User: The target is the archaeal large ribosomal subunit protein uL1: MQASTIASWVISLLRTLSSKLLEAIDAAKKSPSRNFVQSVELIVNVKDVDLTKPENRFTETIELPHGLGKKRRKICVIASGDLALRAERLQLVDKVLGKEDLEALVGNKRMAKKLAGKYDYFIVDPSMMGMAAKALGAALGARGKAPVPIPPGMELEKLVEKYSRSVTVRLRKGPMLGCIIGTEDMDSKALAENAEAVIARIVEKLEKRFRNVASIYVKKTMGEPVRVGIEEK

The starting binder is this nanobody, with residues numbered sequentially rather than by an antibody scheme: EVQLVESGGGLVQAGGSLRLSCAASGSSLFFPDSRWYRQAPGKQRELVASIESDGDTYYVDSVKGRFTISRDNAENTLYLQMNSLKPEDTAVYYCWDKATYGGLRKYWGQGTQVTVSS

Predicted starting complex, target first:
């Protein structure tokens, strides 16, 4: 669909939001350093959405334009044969599960839950989707981690790279969405652009667009939330 | 490719029960969410029930307490148990699944007719 047709009022709103995001991110970065690199988190609260209706709920995965800095998503690839060998060679792939691994998992709920919790994204050879579903489907479903089948003609390397720098937001029963937008060592402008990408996707999915946004916050993992100044028009 | 096939419809007297089934093929799973819709003659298709990946369910007010949506991952089948049926429930019932194969498309079944006589 159409990325080339953006209403002029949306563009003006994003420019105003961009400066306010930058101010909030700079303020959030002032919270005390720790002995580990902290994530920078985005929190979006919505209003005037009837979340009892499943059609108003959503899950969206966004590839961040500047990546995650010193962090990346943990990726499990489910494949066999030559594709599994290619996956094993990729530094961004944390685990490869083959046919024998899936067969061993059928009926082993404890191990399935452990694996489902350990990795952020599961990229699956479409030919193995049935086996993956039988072995991990319940555990992945419970955690909202739908397997990602490799599209026809898509290079595995590109798909893995995309997901390694992606974040997922969910709007379910509660009116709050959150995700990381990078790490504290990243430039504040890069973090703001990442946040803009996430907010734009959220707004696109909401019936009333930005009018459904009640508030936006940013924070470091261990820091206090900083409110992003937003104006409704 | 995902194919959804509904079954279990038919003619039933008011107060009766039917169990609709929807089988998914092509090694698809019923998640992240699966739904039953219905369309009465001359009306727009409406959501009846949904079940999400974590088992969370939703029902439109007119069927709460009477209909139960469920899913059997081992059989890759979505169900709608319809009890205490009313003439107003007469419609073609469709299962719907958000495509997990390819991740990009929504799929509809061909529908199964439910007719409730007074």
């Amino acid at each position: 669909m159409q990325a080339s047709t953006i209403a002029s009022w949306v563009i003006s709103l994003l420019r105003t939001l961009s400066s306010k995001l930058l101010e909030a991110i700079d303020a959030a970065k002032k919270s005390p350093s720790r002995n580990f690199v902290q994530s920078v988190e985005l929190i979006v609260n919505v209003k005037d959405v009837d979340l009892t209706k499943p059609e108003n709920r959503f899950t969206e995965t966004i590839e961040l334009p500047h990546g995650l800095g010193k962090k990346r998503r943990k990726i499990c690839v489910i494949a066999s044969g030559d594709l599994a060998l290619r996956a094993e060679r990729l530094q961004l792939v944390d685990k490869v599960l083959g046919k024998e691994d899936l067969e061993a998992l059928v009926g082993n709920k404890r191990m399935a839950k452990k694996l489902a919790g350990k990795y952020d994204y599961f990229i699956v050879d479409p030919s193995m989707m049935g086996m993956a579903a039988k072995a991990l489907g319940a555990a992945l479903g419970a955690r909202g981690k739908a397997p990602v089948p490799i599209p026809p003609g898509m290079e595995l390397e590109k798909l893995v790279e995309k997901y390694s720098r992606s974040v997922t937001v969910r709007l379910r029963k509660g009116p709050m969405l959150g995700c990381i937008i990078g790490t504290e060592d990243m430039d504040s402008k890069a973090l703001a652009e990442n946040a803009e990408a996430v907010i734009a996707r959220i707004v696109e999915k909401l019936e009333k667009r930005f009018r459904n946004v009640a508030s936006i916050y940013v924070k470091k993992t261990m820091g206090e939330p900083v409110r992003v100044g937003i104006e409704e028009k | 490719e995902v194919q959804l096939v509904e079954s279990g419809g038919g003619l039933v007297q008011a107060g009766g029960s039917l169990r609709l089934s929807c089988a998914a093929s092509g090694s698809s799973l019923f998640f992240p969410d699966s739904r039953w819709y219905r369309q009465a003659p001359g009306k727009q298709r409406e959501l009846v029930a949904s079940i999400e990946s974590d088992g969370d369910t939703y029902y439109v007010d007119s069927v709460k307490g009477r209909f139960t949506i469920s899913r059997d991952n081992a059989e890759n089948t979505l169900y709608l148990q319809m009890n205490s049926l009313k003439p107003e429930d007469t419609a073609v019932y469709y299962c719907w699944d958000k495509a997990t194969y390819g991740g990009l498309r929504k799929y509809w079944g061909q529908g199964t007719q439910v007719t409730v006589s007074s």

Reply: All structures and effects on binding described here come from computational prediction, not from experiments.

User: What do R35H and Y58S do to the nanobody?

Reply: Predicted binding is greatly reduced. Originally, R35 in CDR1 grazes target P54 and E55, while Y58 in CDR2 rests against target T52 and P54. The mutant cannot be placed reliably. Losing the aromatic ring may matter, but the two effects cannot be separated.

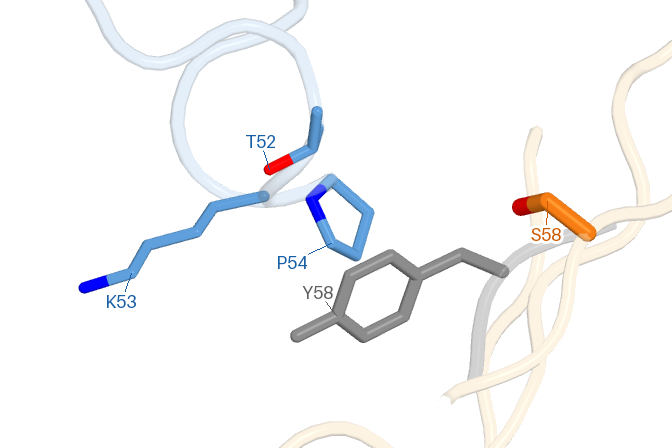
Y58S near target T52, K53 and P54, with the old side chain gray, the new one orange and target residues blue. In every panel, a dashed line is a polar contact in that particular model; the discussion ignores those that don't recur across predictions.

User: What about F31R with G102Y?

Reply: This pair reduces predicted binding. Binder F31 lies against target G137, A146 and P147, a nonpolar patch that probably suits arginine poorly, and G102 in CDR3 brushes target P149. The mutant's own contacts are uncertain.

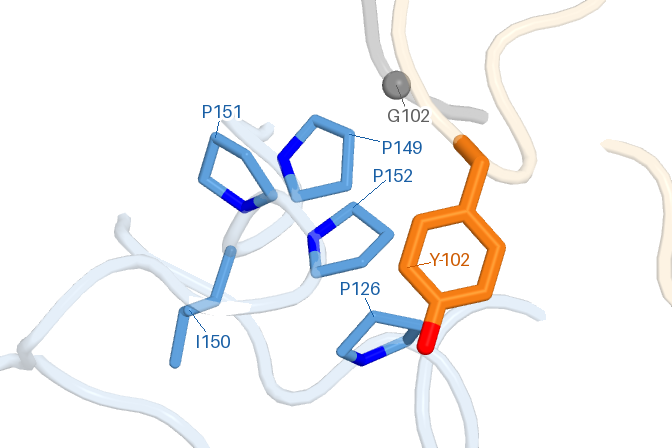
G102Y near target P126, P149 and P151.

User: And D54W?

Reply: Predicted binding is reduced. D54 in CDR2 forms a salt bridge with target R172, which tryptophan cannot replace, and no dependable binding arrangement emerges.

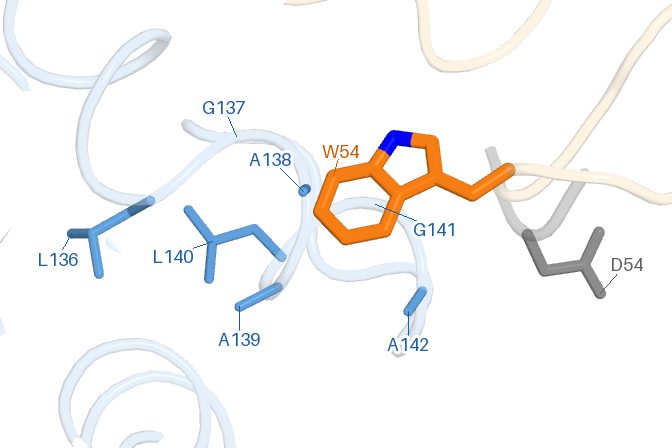
D54W, laid onto the earlier pose, near target G137, L140 and G141.

User: How do S53D and Y101N fare?

Reply: They reduce predicted binding, so the starting design stays. Binder S53 hydrogen-bonds to the backbone of target G141, and Y101 in CDR3 meets target P126. The mutant's placement is too uncertain to show what either replacement does.

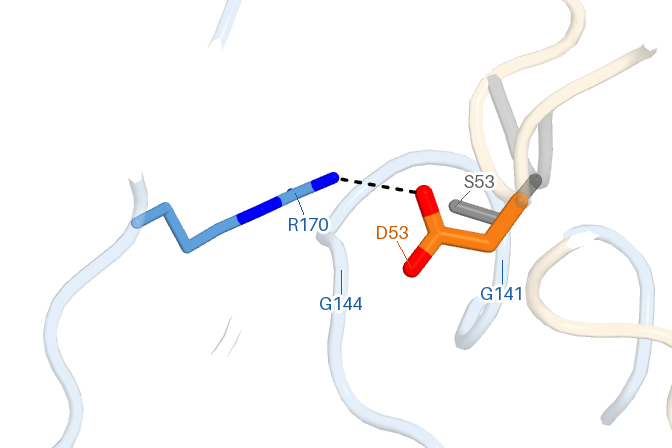
S53D near target G141, G144 and R170.

User: What happens with P32F?

Reply: Predicted binding is improved, making this the best design so far. The CDR1 proline has no lasting contact, whereas phenylalanine reaches target L140, G141, A146 and P147 as the binder shifts. Covering this nonpolar surface with a large ring plausibly explains the gain.

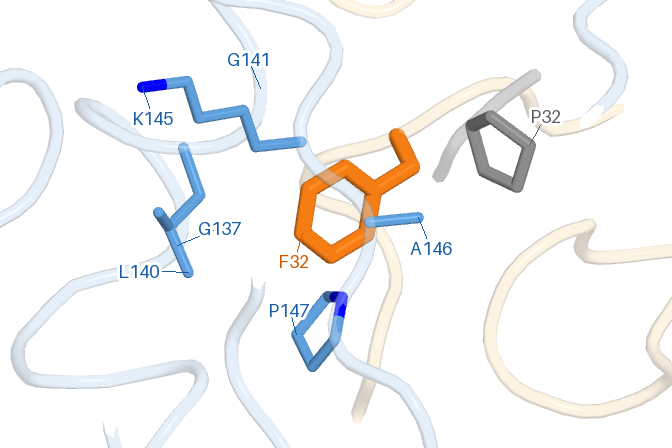
P32F near target L140, G141, A146 and P147.

User: Building on that, what does E52D do?

Reply: It reduces predicted binding. The shorter CDR2 side chain keeps its salt bridges to target R57 and R172 but no longer lies against R57, which also loses its bridge to binder D56. Reach seems to matter alongside charge.

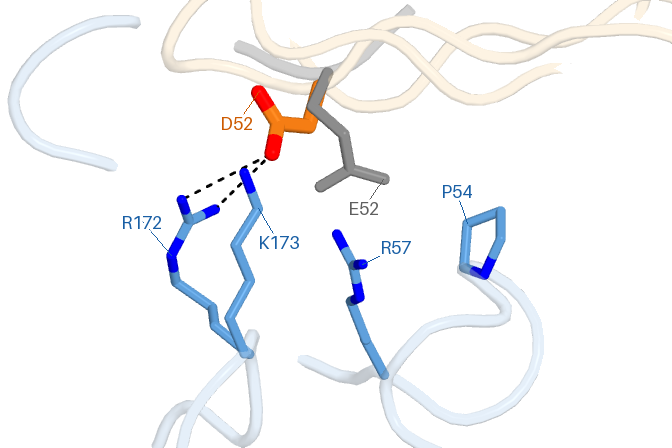
E52D near target R57, R172 and K173.

User: And D56Q in the same loop?

Reply: Predicted binding is reduced. Aspartate forms salt bridges with target R57 and K173, which neutral glutamine only skims. Binder F30 gains contacts with target M129, A133 and G137, apparently too little to offset the missing charge.

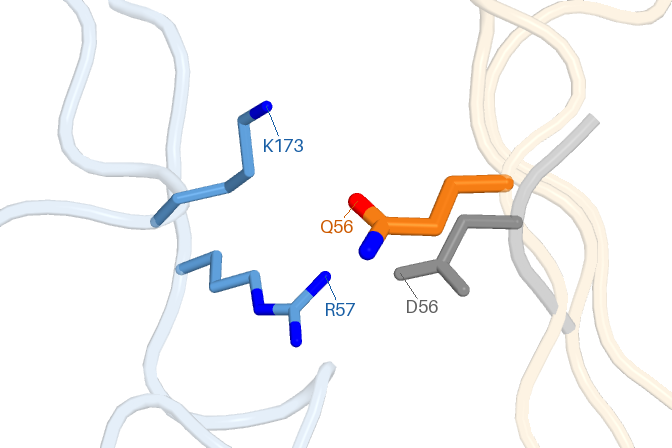
D56Q near target R57 and K173.

User: What comes of S27I with R35Y?

Reply: The result is reduced predicted binding. Binder I27 loses serine's faint contacts with target M129 and G130, while Y35 settles against target P54. The binder shifts, and its F32 leaves target L140, G141 and P147. That loss may contribute, although binder F31 takes over part of the patch.

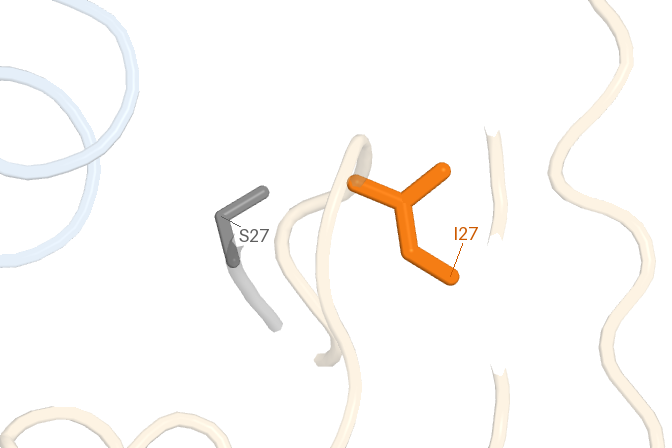
S27I, with the old binder laid onto the new pose and no target residue close enough to draw.

User: How about F31Y and S53K?

Reply: Predicted binding is sharply reduced. Beforehand, binder F31 touches target G137, and S53 bonds to the backbone of target G141. Lysine might be repelled by nearby target arginines, but the mutant has no trustworthy placement to support that idea.

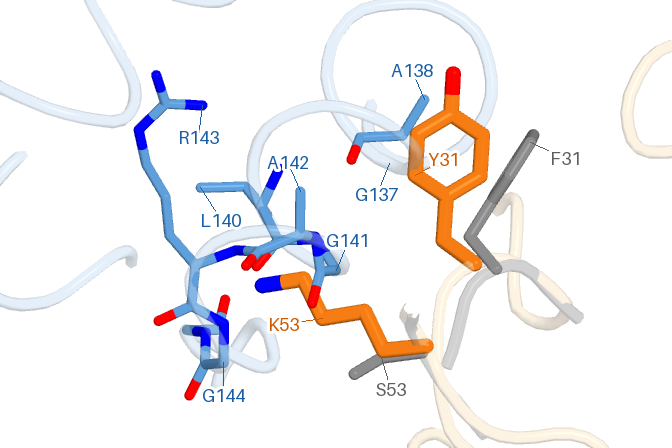
S53K and F31Y, laid onto the earlier pose, near target G137, G141 and R143.

User: What do S53Y and T100S give?

Reply: They improve predicted binding, and both join P32F in the best design so far. Binder Y53 trades the hydrogen bond to target G141 for contacts with R143, G144, R170 and R172. Aromatic rings stack well against arginine, which may help, though T100S could contribute despite making no stable contact before or after. In the shifted pose, binder S28 meets target M129 and F30 meets target A133 and G137, while F32 leaves target L140, G141 and P147.

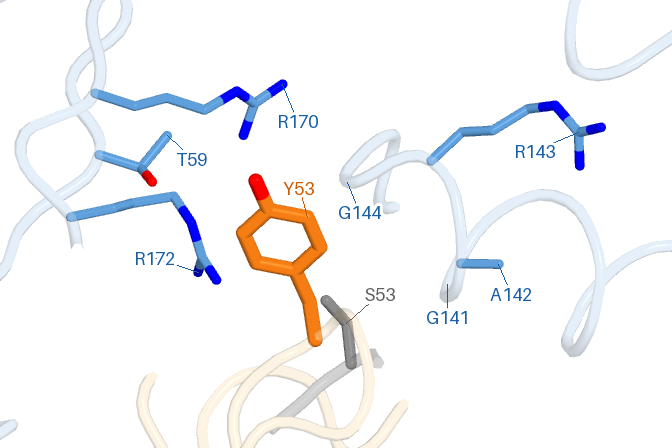
S53Y near target R143, G144, R170 and R172.

User: And F32P with Y101D?

Reply: This mutant has reduced predicted binding. Binder P32 gives up the ring's contacts with target G144 and A146. Binder Y101 leans on target V148 and P149, whereas aspartate merely grazes target Y163. Both mutations remove nonpolar contact, a likely cause.

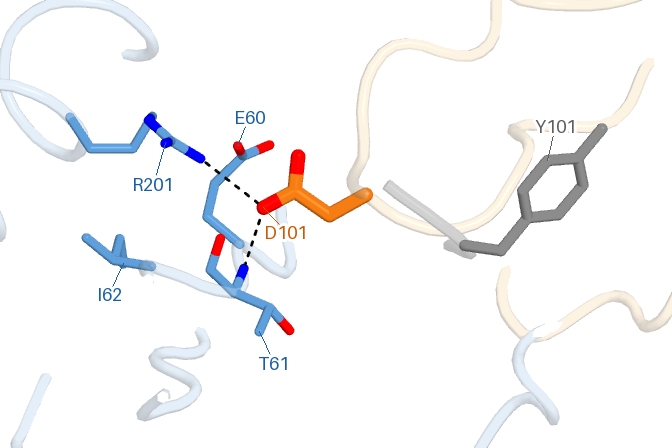
Y101D near target E60, T61 and I62, with the old binder laid onto the new pose.

User: What about S28Y and Y101P?

Reply: Predicted binding is reduced. Binder Y28 loses serine's contact with target M129, and P101 touches target A146 instead of V148 and P149. The binder moves, with its F31 replacing F30 against target G137 and P147. Neither mutation can be blamed individually.

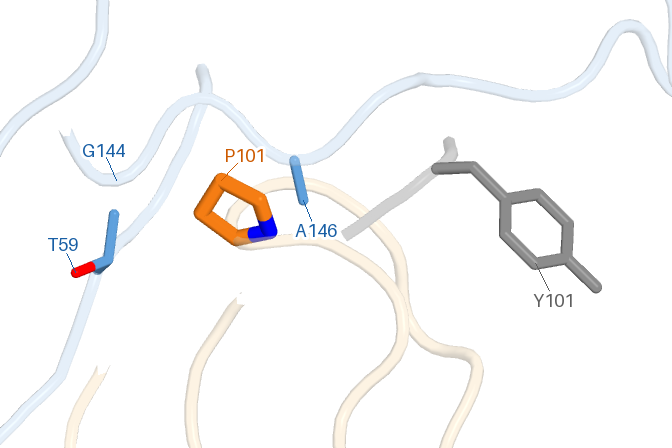
Y101P near target T59, G144 and A146, with the old binder laid onto the new pose.

User: How do G102L and L104H turn out?

Reply: Together they improve predicted binding, and both carry forward. Where binder G102 only brushes target Y163, leucine nestles against T61, I62, E63, K162 and Y163, adding a backbone hydrogen bond to Y163. Binder H104 lightly touches target E60, where L104 has no regular partner. Elsewhere, binder E75 gains a salt bridge with target K134, while S28 loses target M129. Leucine filling that site is a plausible explanation, but no mutant isolates it.

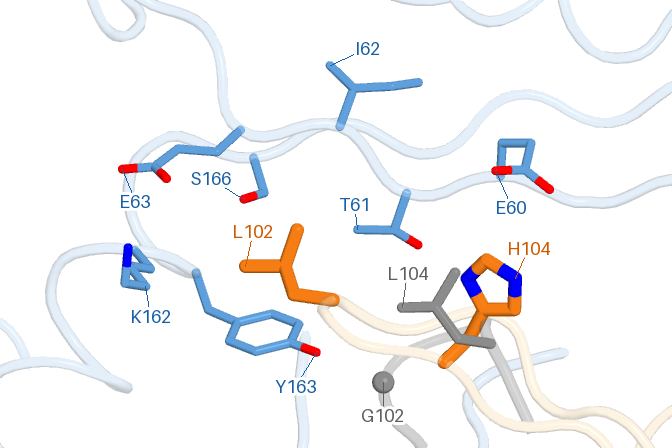
G102L and L104H near target E60, I62, K162 and Y163.

User: What is the effect of S100Y with L102H?

Reply: Predicted binding is reduced. Binder Y100 keeps target T59 and adds A146, but loses S100's backbone hydrogen bond to target T61. Binder H102 abandons leucine's site for target P151. These losses seem to outweigh a new hydrogen bond between binder H104 and target E60.

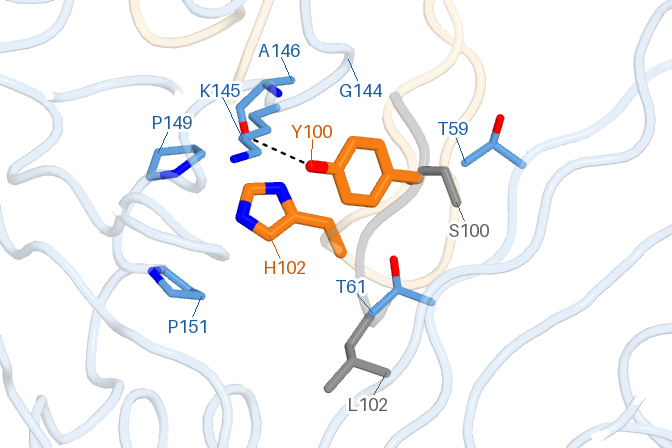
L102H and S100Y near target T59, T61, A146 and P151, with the old binder laid onto the new pose.

User: And R35N with D56E?

Reply: They reduce predicted binding. In the best design so far, R35 hydrogen-bonds to the backbone of target P54 and lies against E55. Asparagine does neither, and binder Y37 loses its hydrogen bond to target E55. Binder E56 retains the salt bridges to target R57 and K173, so R35N is the likelier cause, though unproven.

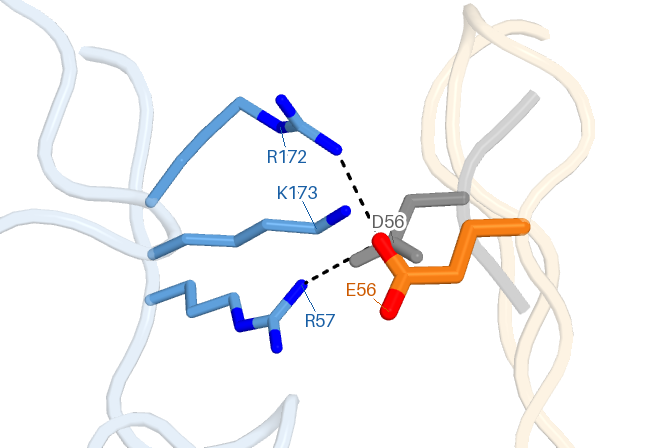
D56E near target R57, R172 and K173.

User: Which design is best overall?

Reply: The one carrying P32F, S53Y, T100S, G102L and L104H. Its predicted binding is greatly improved over the start, with moderate confidence in the modelled interface.

Its sequence is: EVQLVESGGGLVQAGGSLRLSCAASGSSLFFFDSRWYRQAPGKQRELVASIEYDGDTYYVDSVKGRFTISRDNAENTLYLQMNSLKPEDTAVYYCWDKASYLGHRKYWGQGTQVTVSS

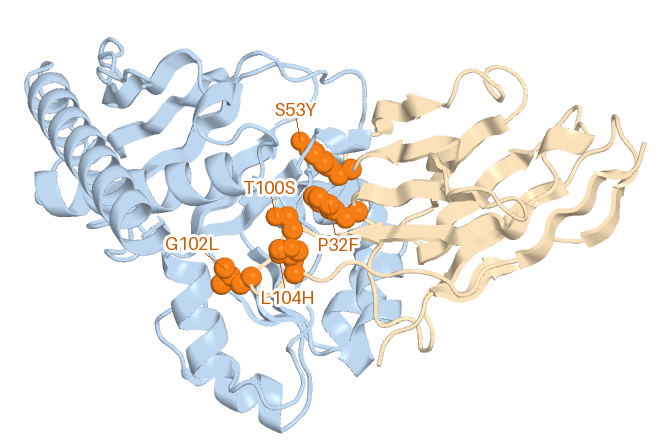
The final complex, with the target pale blue, the binder pale orange and the mutated side chains as orange spheres.

User: What does this target want from a binder?

Reply: The predictions favor aromatic rings at binder positions 30 and 32, covering the surface around target A146. In CDR2, they favor glutamate at 52 and aspartate at 56 facing target R57, R172 and K173, with tyrosine at 53 against the neighboring arginines. Binder R35, Y37, L47 and Y58 hold target P54 and E55. In CDR3, the preferred combination is a small residue at 100, tyrosine at 101 against target V148 and P149, and leucine at 102 beside target I62 and Y163.

The predictions disfavor shortening binder E52, neutralizing D56 or putting tryptophan at 54. Less directly, since the mutations come in pairs, they also argue against charge at 53 and against replacing F31, R35, Y58, Y101 or L102.